# Shaping a minibinder against a Halomonas HTH domain protein

An arginine projects from a helix of the target, an HTH domain protein from Halomonas, with a second arginine one turn away and a patch of leucines nearby. An 88-residue minibinder was modelled against this surface. All structures and binding effects described here came from computer prediction, not from experiment.

Target sequence: MSTASHTCDTDPSDPPPRRCPDLDVRDLEQRTRLMRIITRLIAISDLGSRDIARRAGLPMQKISDLLAGRLEQLTLDELRTLRRTIDPEFTAS

Starting binder: SRYRKEVEKIVSDFAKKYLGTDDQIKKLKYFGQLIIRMDREILKAGGDAEEVLRLFAEAIEKYSSDPELKSRFNYNLRDLRKLAAELQ

In silico complex, binder last:
Amino acid sequence: MSTASHTCDTDPSDPPPRRCPDLDVRDLEQRTRLMRIITRLIAISDLGSRDIARRAGLPMQKISDLLAGRLEQLTLDELRTLRRTIDPEFTAS
Amino acid sequence: SRYRKEVEKIVSDFAKKYLGTDDQIKKLKYFGQLIIRMDREILKAGGDAEEVLRLFAEAIEKYSSDPELKSRFNYNLRDLRKLAAELQ
Repeated sequence: MSTASHTCDTDPSDPPPRRCPDLDVRDLEQRTRLMRIITRLIAISDLGSRDIARRAGLPMQKISDLLAGRLEQLTLDELRTLRRTIDPEFTAS
Repeated sequence: SRYRKEVEKIVSDFAKKYLGTDDQIKKLKYFGQLIIRMDREILKAGGDAEEVLRLFAEAIEKYSSDPELKSRFNYNLRDLRKLAAELQ
């Protein structure tokens, strides 16, 4: 472990403290839900990936990762921005 | 079907990762990746969307001896059917 082997490692000589910081279940569920919504919004829109990336202020690679379902490659804030950028209900605000 | 090979590859690649770990966080991540990929393949299929969904369900059934996988897929099936029907 790069990080202080003490924080994330299971040390067999200690009762495990417990845990490496893993991705939160809630966080993964939120990412999955948001990426599904965005994927479907993209399909309804007439926007190409380049237009979406430009409007959201994100690199094209992030759009590619979204469409491939790579959950860990976009933050929740980036996903929220994408949803606002594409969803007509949100663009009214 | 012209979709069968790709669908079977997607599901097989997923199943290798999902069934290859006991880490529940990793399982959740892998299933999330699958469900997003399924949405995309169904959307890309357009008028063939119900065929693509049927092929995904058929391919996933091969791994339904794992009850958690079966349950997670079944939980999403109504929504996936609604999506596919809207594309007809």

The binder's helix 2 ran along the site, while helix 4 approached the two target arginines, Arg36 and Arg40.

## The arginine pair and the middle of helix 2

The first variant put glutamate in place of binder Asp39, which formed salt bridges with both target arginines. It was predicted to perform far worse than the starting design, and no reliable binding pose emerged. The charge was unchanged, so the longer side chain probably fitted less well.

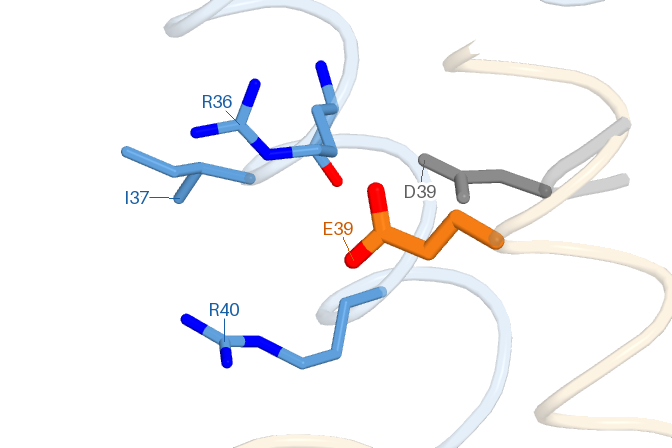
Glutamate in place of Asp39 near target Arg36 and Arg40, with the old side chain gray, the new one orange and target residues blue. The close-ups each come from a single predicted structure, whose polar contacts are dashed; only those that persist from model to model count as bonds in the text.

Next came serine in place of binder Ile36, which lay against target Thr32, Met35, Gly69 and Leu71. The mutation loosened predicted binding sharply, leaving the model unsure of the pose. A small polar group was probably poor cover for this largely nonpolar patch.

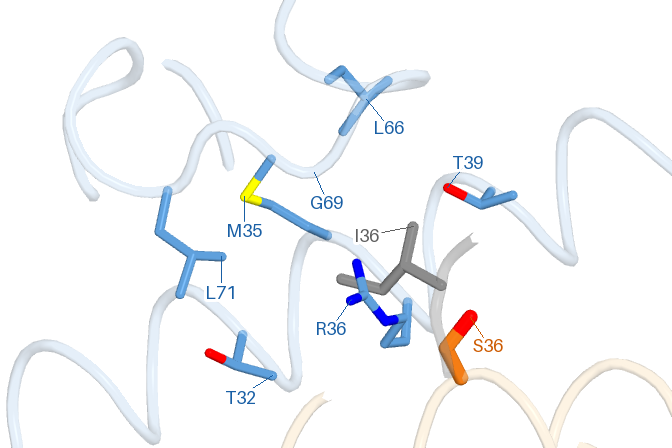
Serine in place of Ile36, with target Thr32, Met35, Gly69 and Leu71.

Leucine was then tried in place of binder Ile35, which rested against target Arg36. I'd call this a winner for predicted binding, and it became the best design so far. Leucine kept that contact while its neighbors resettled: binder Lys29 reached target Leu71 and binder Gln33 hydrogen-bonded to the backbone of target Gly69, though binder Ile36 lost target Thr32 and Leu71. Leucine branches farther from the backbone and suits helices better, which may have improved the fit.

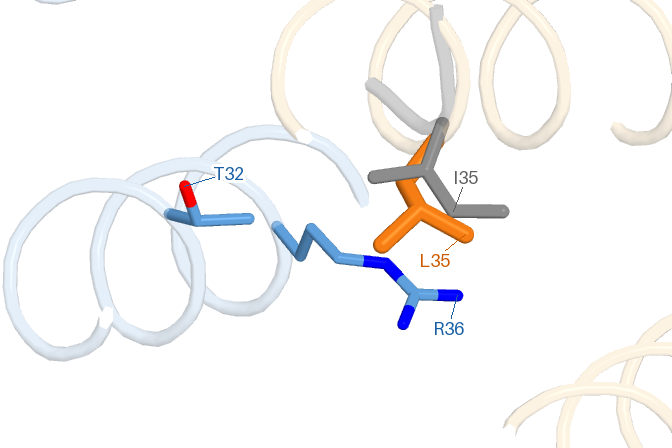
Leucine in place of Ile35, beside target Thr32 and Arg36.

## Helix 4 and the leucine patch

On helix 4, isoleucine went in place of binder Leu80, which only grazed the target arginines. Applied to the best design so far, it strongly disfavored binding in the model. Ile80 made no lasting target contact, the pose shifted, and binder Arg40 left target Leu67. Branching near the backbone may have disturbed how the binder's helices sat together.

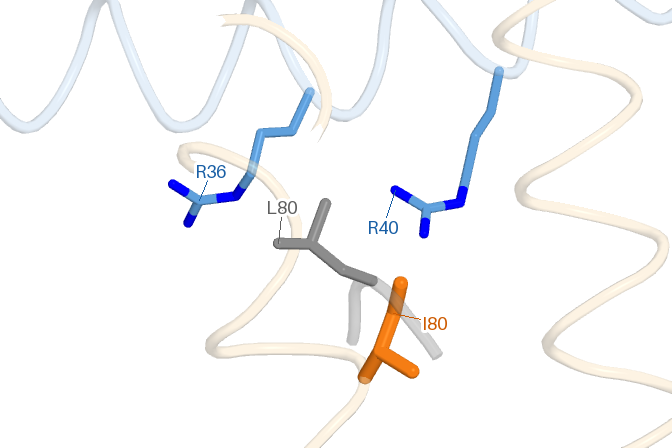
Isoleucine in place of Leu80, near target Arg36 and Arg40.

The next variant had alanine in place of binder Phe14, proline in place of Gln24 and glutamate in place of Lys29. Of these, only Lys29 consistently touched the target, at Leu71. Here the mutations lowered predicted binding. Glu29 met target Leu28 but sat near the like-charged target Glu72, and binder Gln33 traded its backbone hydrogen bond for one to Glu72. The other two positions stayed off the interface but could have affected the fold, so no single cause stood out.

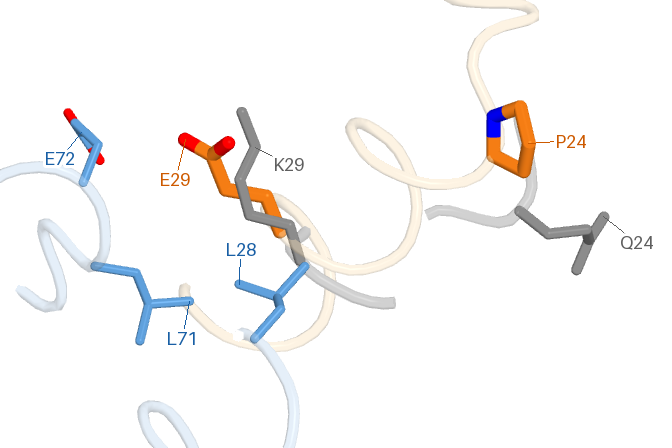
Glutamate in place of Lys29 and proline in place of Gln24, with target Leu28, Leu71 and Glu72.

Glutamine was tested in place of binder Asp79, the other salt-bridge partner of both target arginines. This variant was predicted to perform worse than the best design so far. Gln79 merely brushed target Arg36, and binder Asp39 also lost its bridge to target Arg40. The two aspartates seemed to hold the arginines cooperatively.

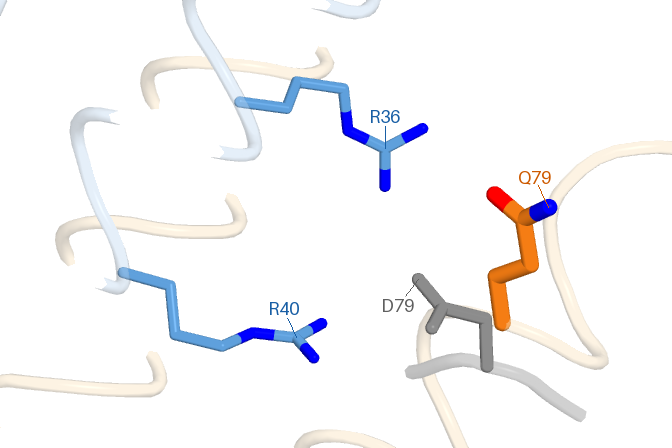
Glutamine in place of Asp79, facing target Arg36 and Arg40.

## Along helix 2

One variant combined arginine in place of binder Lys29, arginine in place of Ile36 and asparagine in place of Leu80. The old residues touched target Leu71, touched target Met35 and Gly69, and skimmed the arginine pair, respectively. Together the mutations greatly loosened predicted binding, and the model found no convincing pose. A long, charged residue at binder position 36 may have suited its nonpolar patch poorly, though it was not tested alone.

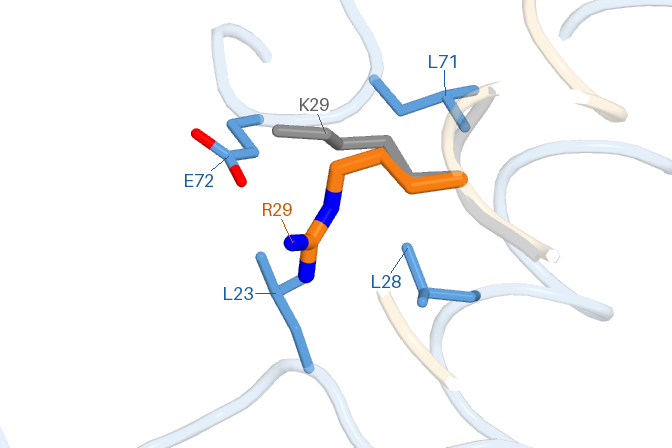
Arginine in place of Lys29, laid onto the earlier design's pose near target Leu28, Leu71 and Glu72.

Another put isoleucine in place of binder Leu35, glutamate in place of Asp39 and valine in place of Glu41. Leu35 touched target Arg36, Asp39 bridged both arginines, and Glu41 had no regular target partner. I'd call this set a heavy loser for predicted binding. Ile35 kept its contact and Glu39 made the salt bridges, but the pose moved, costing the binder its Lys29 contact and Gln33 hydrogen bond. Intact salt bridges apparently did not guarantee a good overall fit.

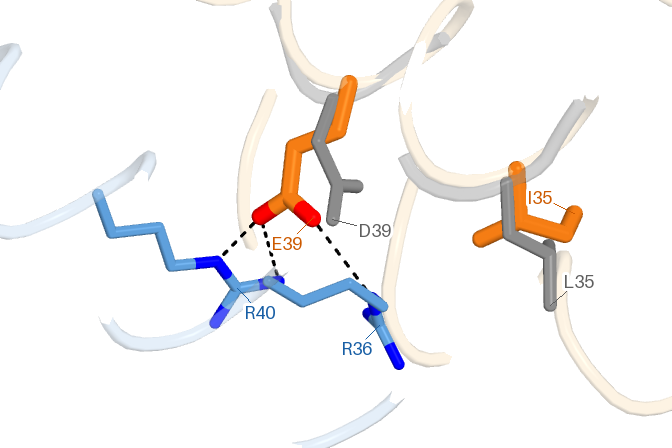
Glutamate in place of Asp39 and isoleucine in place of Leu35 at target Arg36 and Arg40, with the old binder laid onto the new pose.

Arginine in place of binder Lys29 was then joined by glutamine in place of Leu35 and asparagine in place of Leu43. Lys29 touched target Leu71, Leu35 touched target Arg36, and Leu43 touched target Arg40 and Ala43. The combination strongly disfavored computed binding and gave no trustworthy pose. Making both leucines polar may have removed too much nonpolar contact.

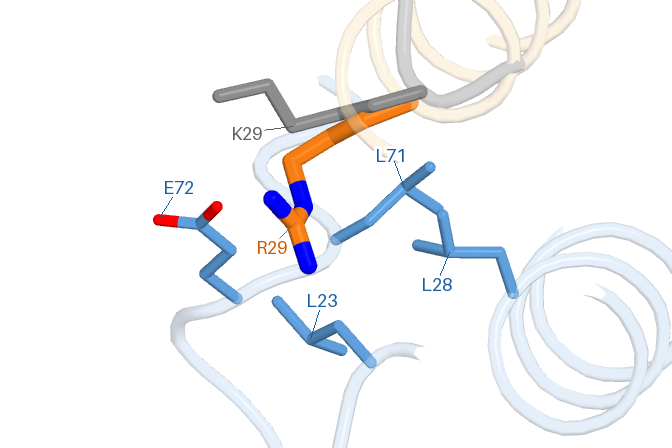
Arginine in place of Lys29, overlaid on the earlier design's pose beside target Leu28, Leu71 and Glu72.

## Around the target's Gly69 loop

The following variant carried glutamate in place of binder Lys29, valine in place of Ile36 and leucine in place of Arg37. Lys29 lay against target Leu71 and Ile36 against target Met35 and Gly69, while Arg37 had no persistent contact. Here the mutations raised predicted binding, and all were carried forward in the best design so far.

Leu37 reached target Ala68, Val36 kept Gly69, and binder Gln33 moved its hydrogen bond to the Ala68 backbone. Glu29 touched target Leu28, Leu71 and Glu72 despite sharing the last one's charge. A snugger nonpolar fit at the loop was a plausible explanation, but no mutation could be credited alone.

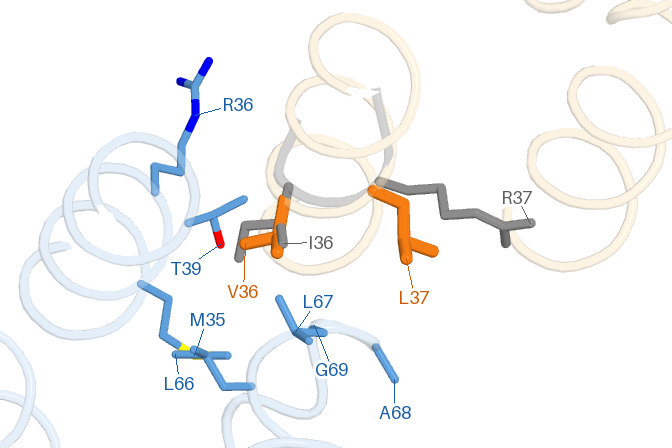
Valine in place of Ile36 and leucine in place of Arg37, with target Met35, Ala68 and Gly69.

## The ends of the interface

Next were valine in place of binder Ile25, histidine in place of Gly32 and serine in place of Leu43. Ile25 touched target Pro21 and Asp24, Gly32 lay just within reach of target Thr32 and Leu71, and Leu43 covered target Thr39, Arg40 and Ala43. The variant was predicted to perform on par with the best design so far and was not kept. His32 met target Leu28 and Glu29 and hydrogen-bonded to Thr32, perhaps offsetting the faint contacts left to Val25 and Ser43.

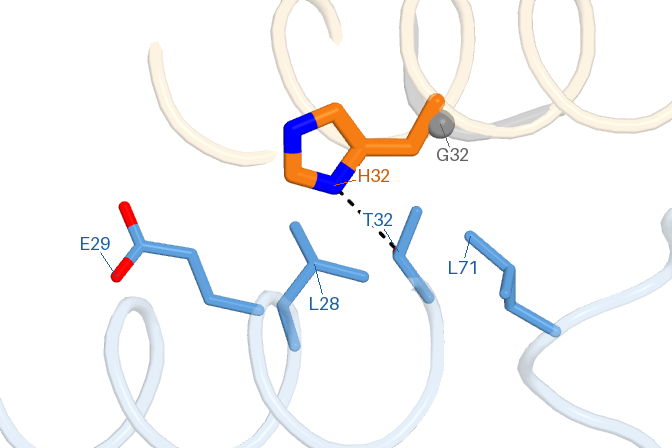
Histidine in place of Gly32, with target Leu28, Glu29 and Thr32.

Alanine alone then went in place of binder Ile25, the partner of target Pro21 and Asp24. It roughly preserved predicted binding and was not adopted. Ala25 only brushed target Leu28, suggesting that this edge contributed little.

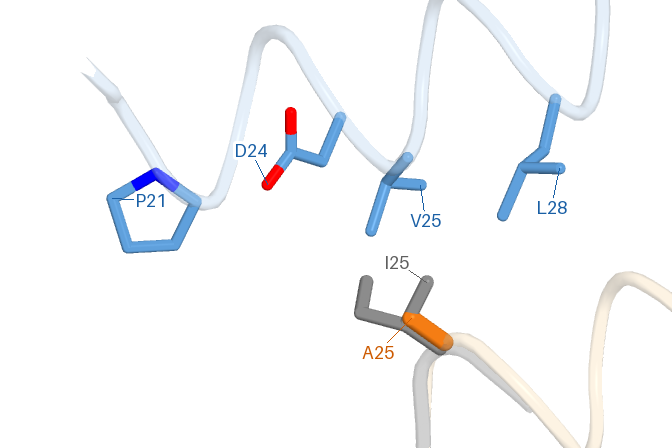
Alanine in place of Ile25, near target Pro21, Asp24 and Leu28.

## Flanking the arginines

A further variant had lysine in place of binder Leu35, alanine in place of Arg40 and methionine in place of Leu83. Leu35 and Leu83 rested on target Arg36 and Arg40, respectively, and binder Arg40 hydrogen-bonded to the backbone of target Leu67. I'd call the trio a major loser for predicted binding. Met83 kept its contact, but Lys35 brought positive charge beside target Arg36 and Ala40 lost the hydrogen bond. Either could have hurt.

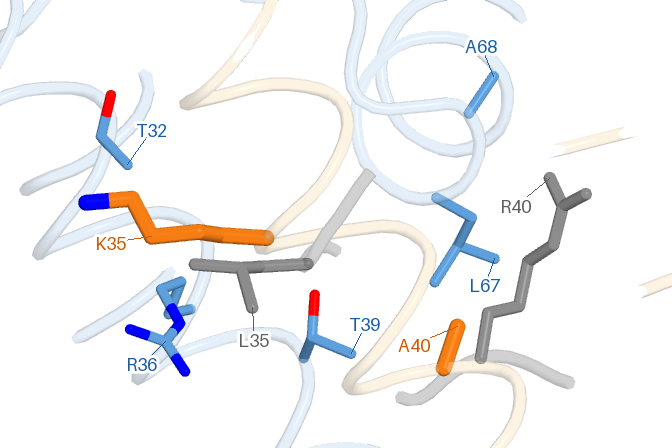
Lysine in place of Leu35 and alanine in place of Arg40, with target Arg36, Thr39 and Leu67.

Leucine in place of binder Glu29 came with serine in place of Leu35 and valine in place of Leu83. Glu29 touched target Leu28, Leu71 and Glu72, and the leucines flanked the arginine pair. This set disfavored modelled binding. Leu29 kept both leucine contacts without the charge conflict, but Ser35 offered target Arg36 less surface and Val83 scarcely reached target Arg40. Those losses may have outweighed any relief.

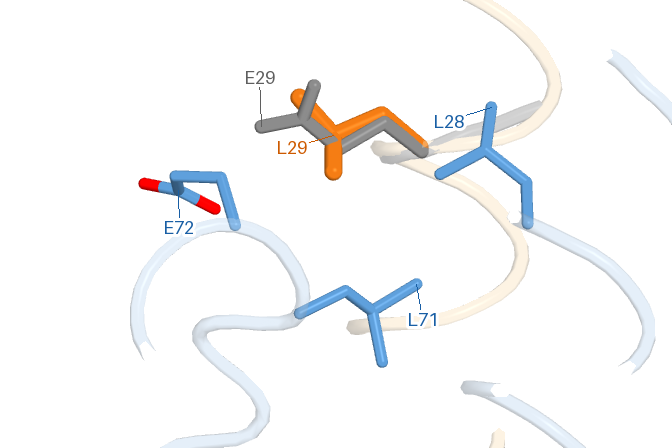
Leucine in place of Glu29, with target Leu28, Leu71 and Glu72.

Isoleucine was tried alone in place of binder Leu35, still against target Arg36. Here it lowered predicted binding steeply. Ile35 touched the same arginine, so contacts did not explain the drop, though it matched the earlier preference for leucine.

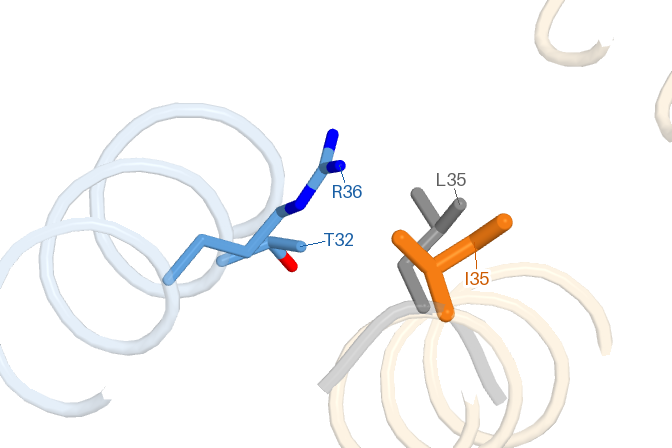
Isoleucine in place of Leu35, next to target Thr32 and Arg36.

Phenylalanine in place of binder Gln33 was combined with glutamate in place of both Arg40 and Asp79. Gln33 and Arg40 hydrogen-bonded to the target backbone at Ala68 and Leu67, and Asp79 bridged the target arginines. The variant was predicted to perform far worse than the best design so far, and its pose was unresolved. Removing both hydrogen-bond donors while lengthening the acid probably disrupted too much at once.

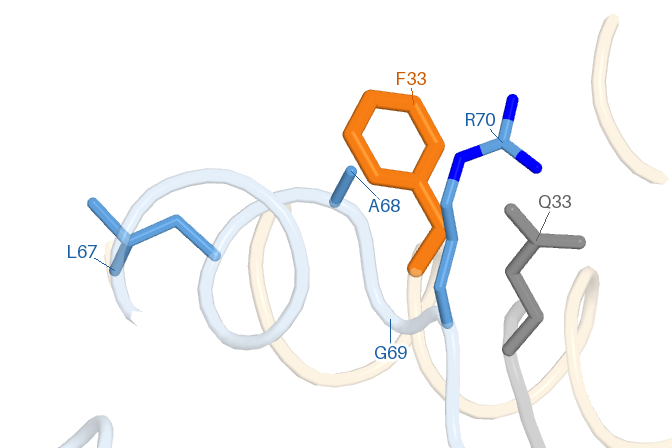
Phenylalanine in place of Gln33, beside target Leu67, Ala68 and Gly69.

## What this target wants from a binder

The best design overall carried Glu29, Leu35, Val36 and Leu37. It was predicted to bind far better than the starting design, with a confidently modelled interface.

Final binder: SRYRKEVEKIVSDFAKKYLGTDDQIKKLEYFGQLLVLMDREILKAGGDAEEVLRLFAEAIEKYSSDPELKSRFNYNLRDLRKLAAELQ

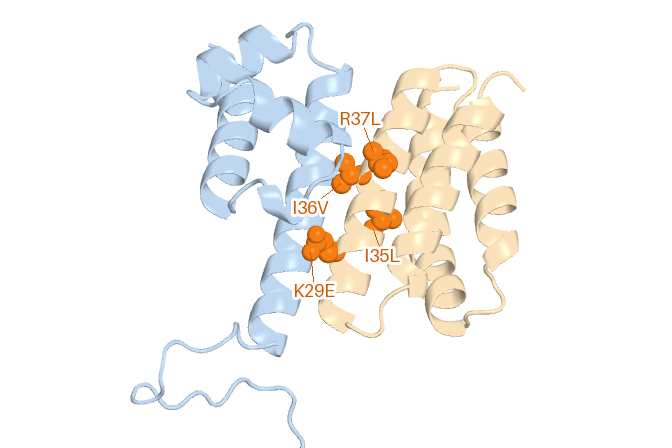
The final complex, with the target pale blue, the binder pale orange and side chains that differ from the start as orange spheres.

The predictions favored aspartates at binder positions 39 and 79 to hold target Arg36 and Arg40, with leucines at 35 and 80. At the target's loop they favored a nonpolar residue at binder position 36 and, on evidence from combined mutations only, Leu37 and the backbone hydrogen bonds from Gln33 and Arg40. Binder Leu43 and Leu83 added nonpolar cover but were never changed alone, and position 25 tolerated smaller residues.

The predictions argued against lengthening Asp39, neutralizing Asp79, placing isoleucine at 35 or 80, and making position 36 polar. Positive charge beside target Arg36 also looked unfavorable, though less certainly.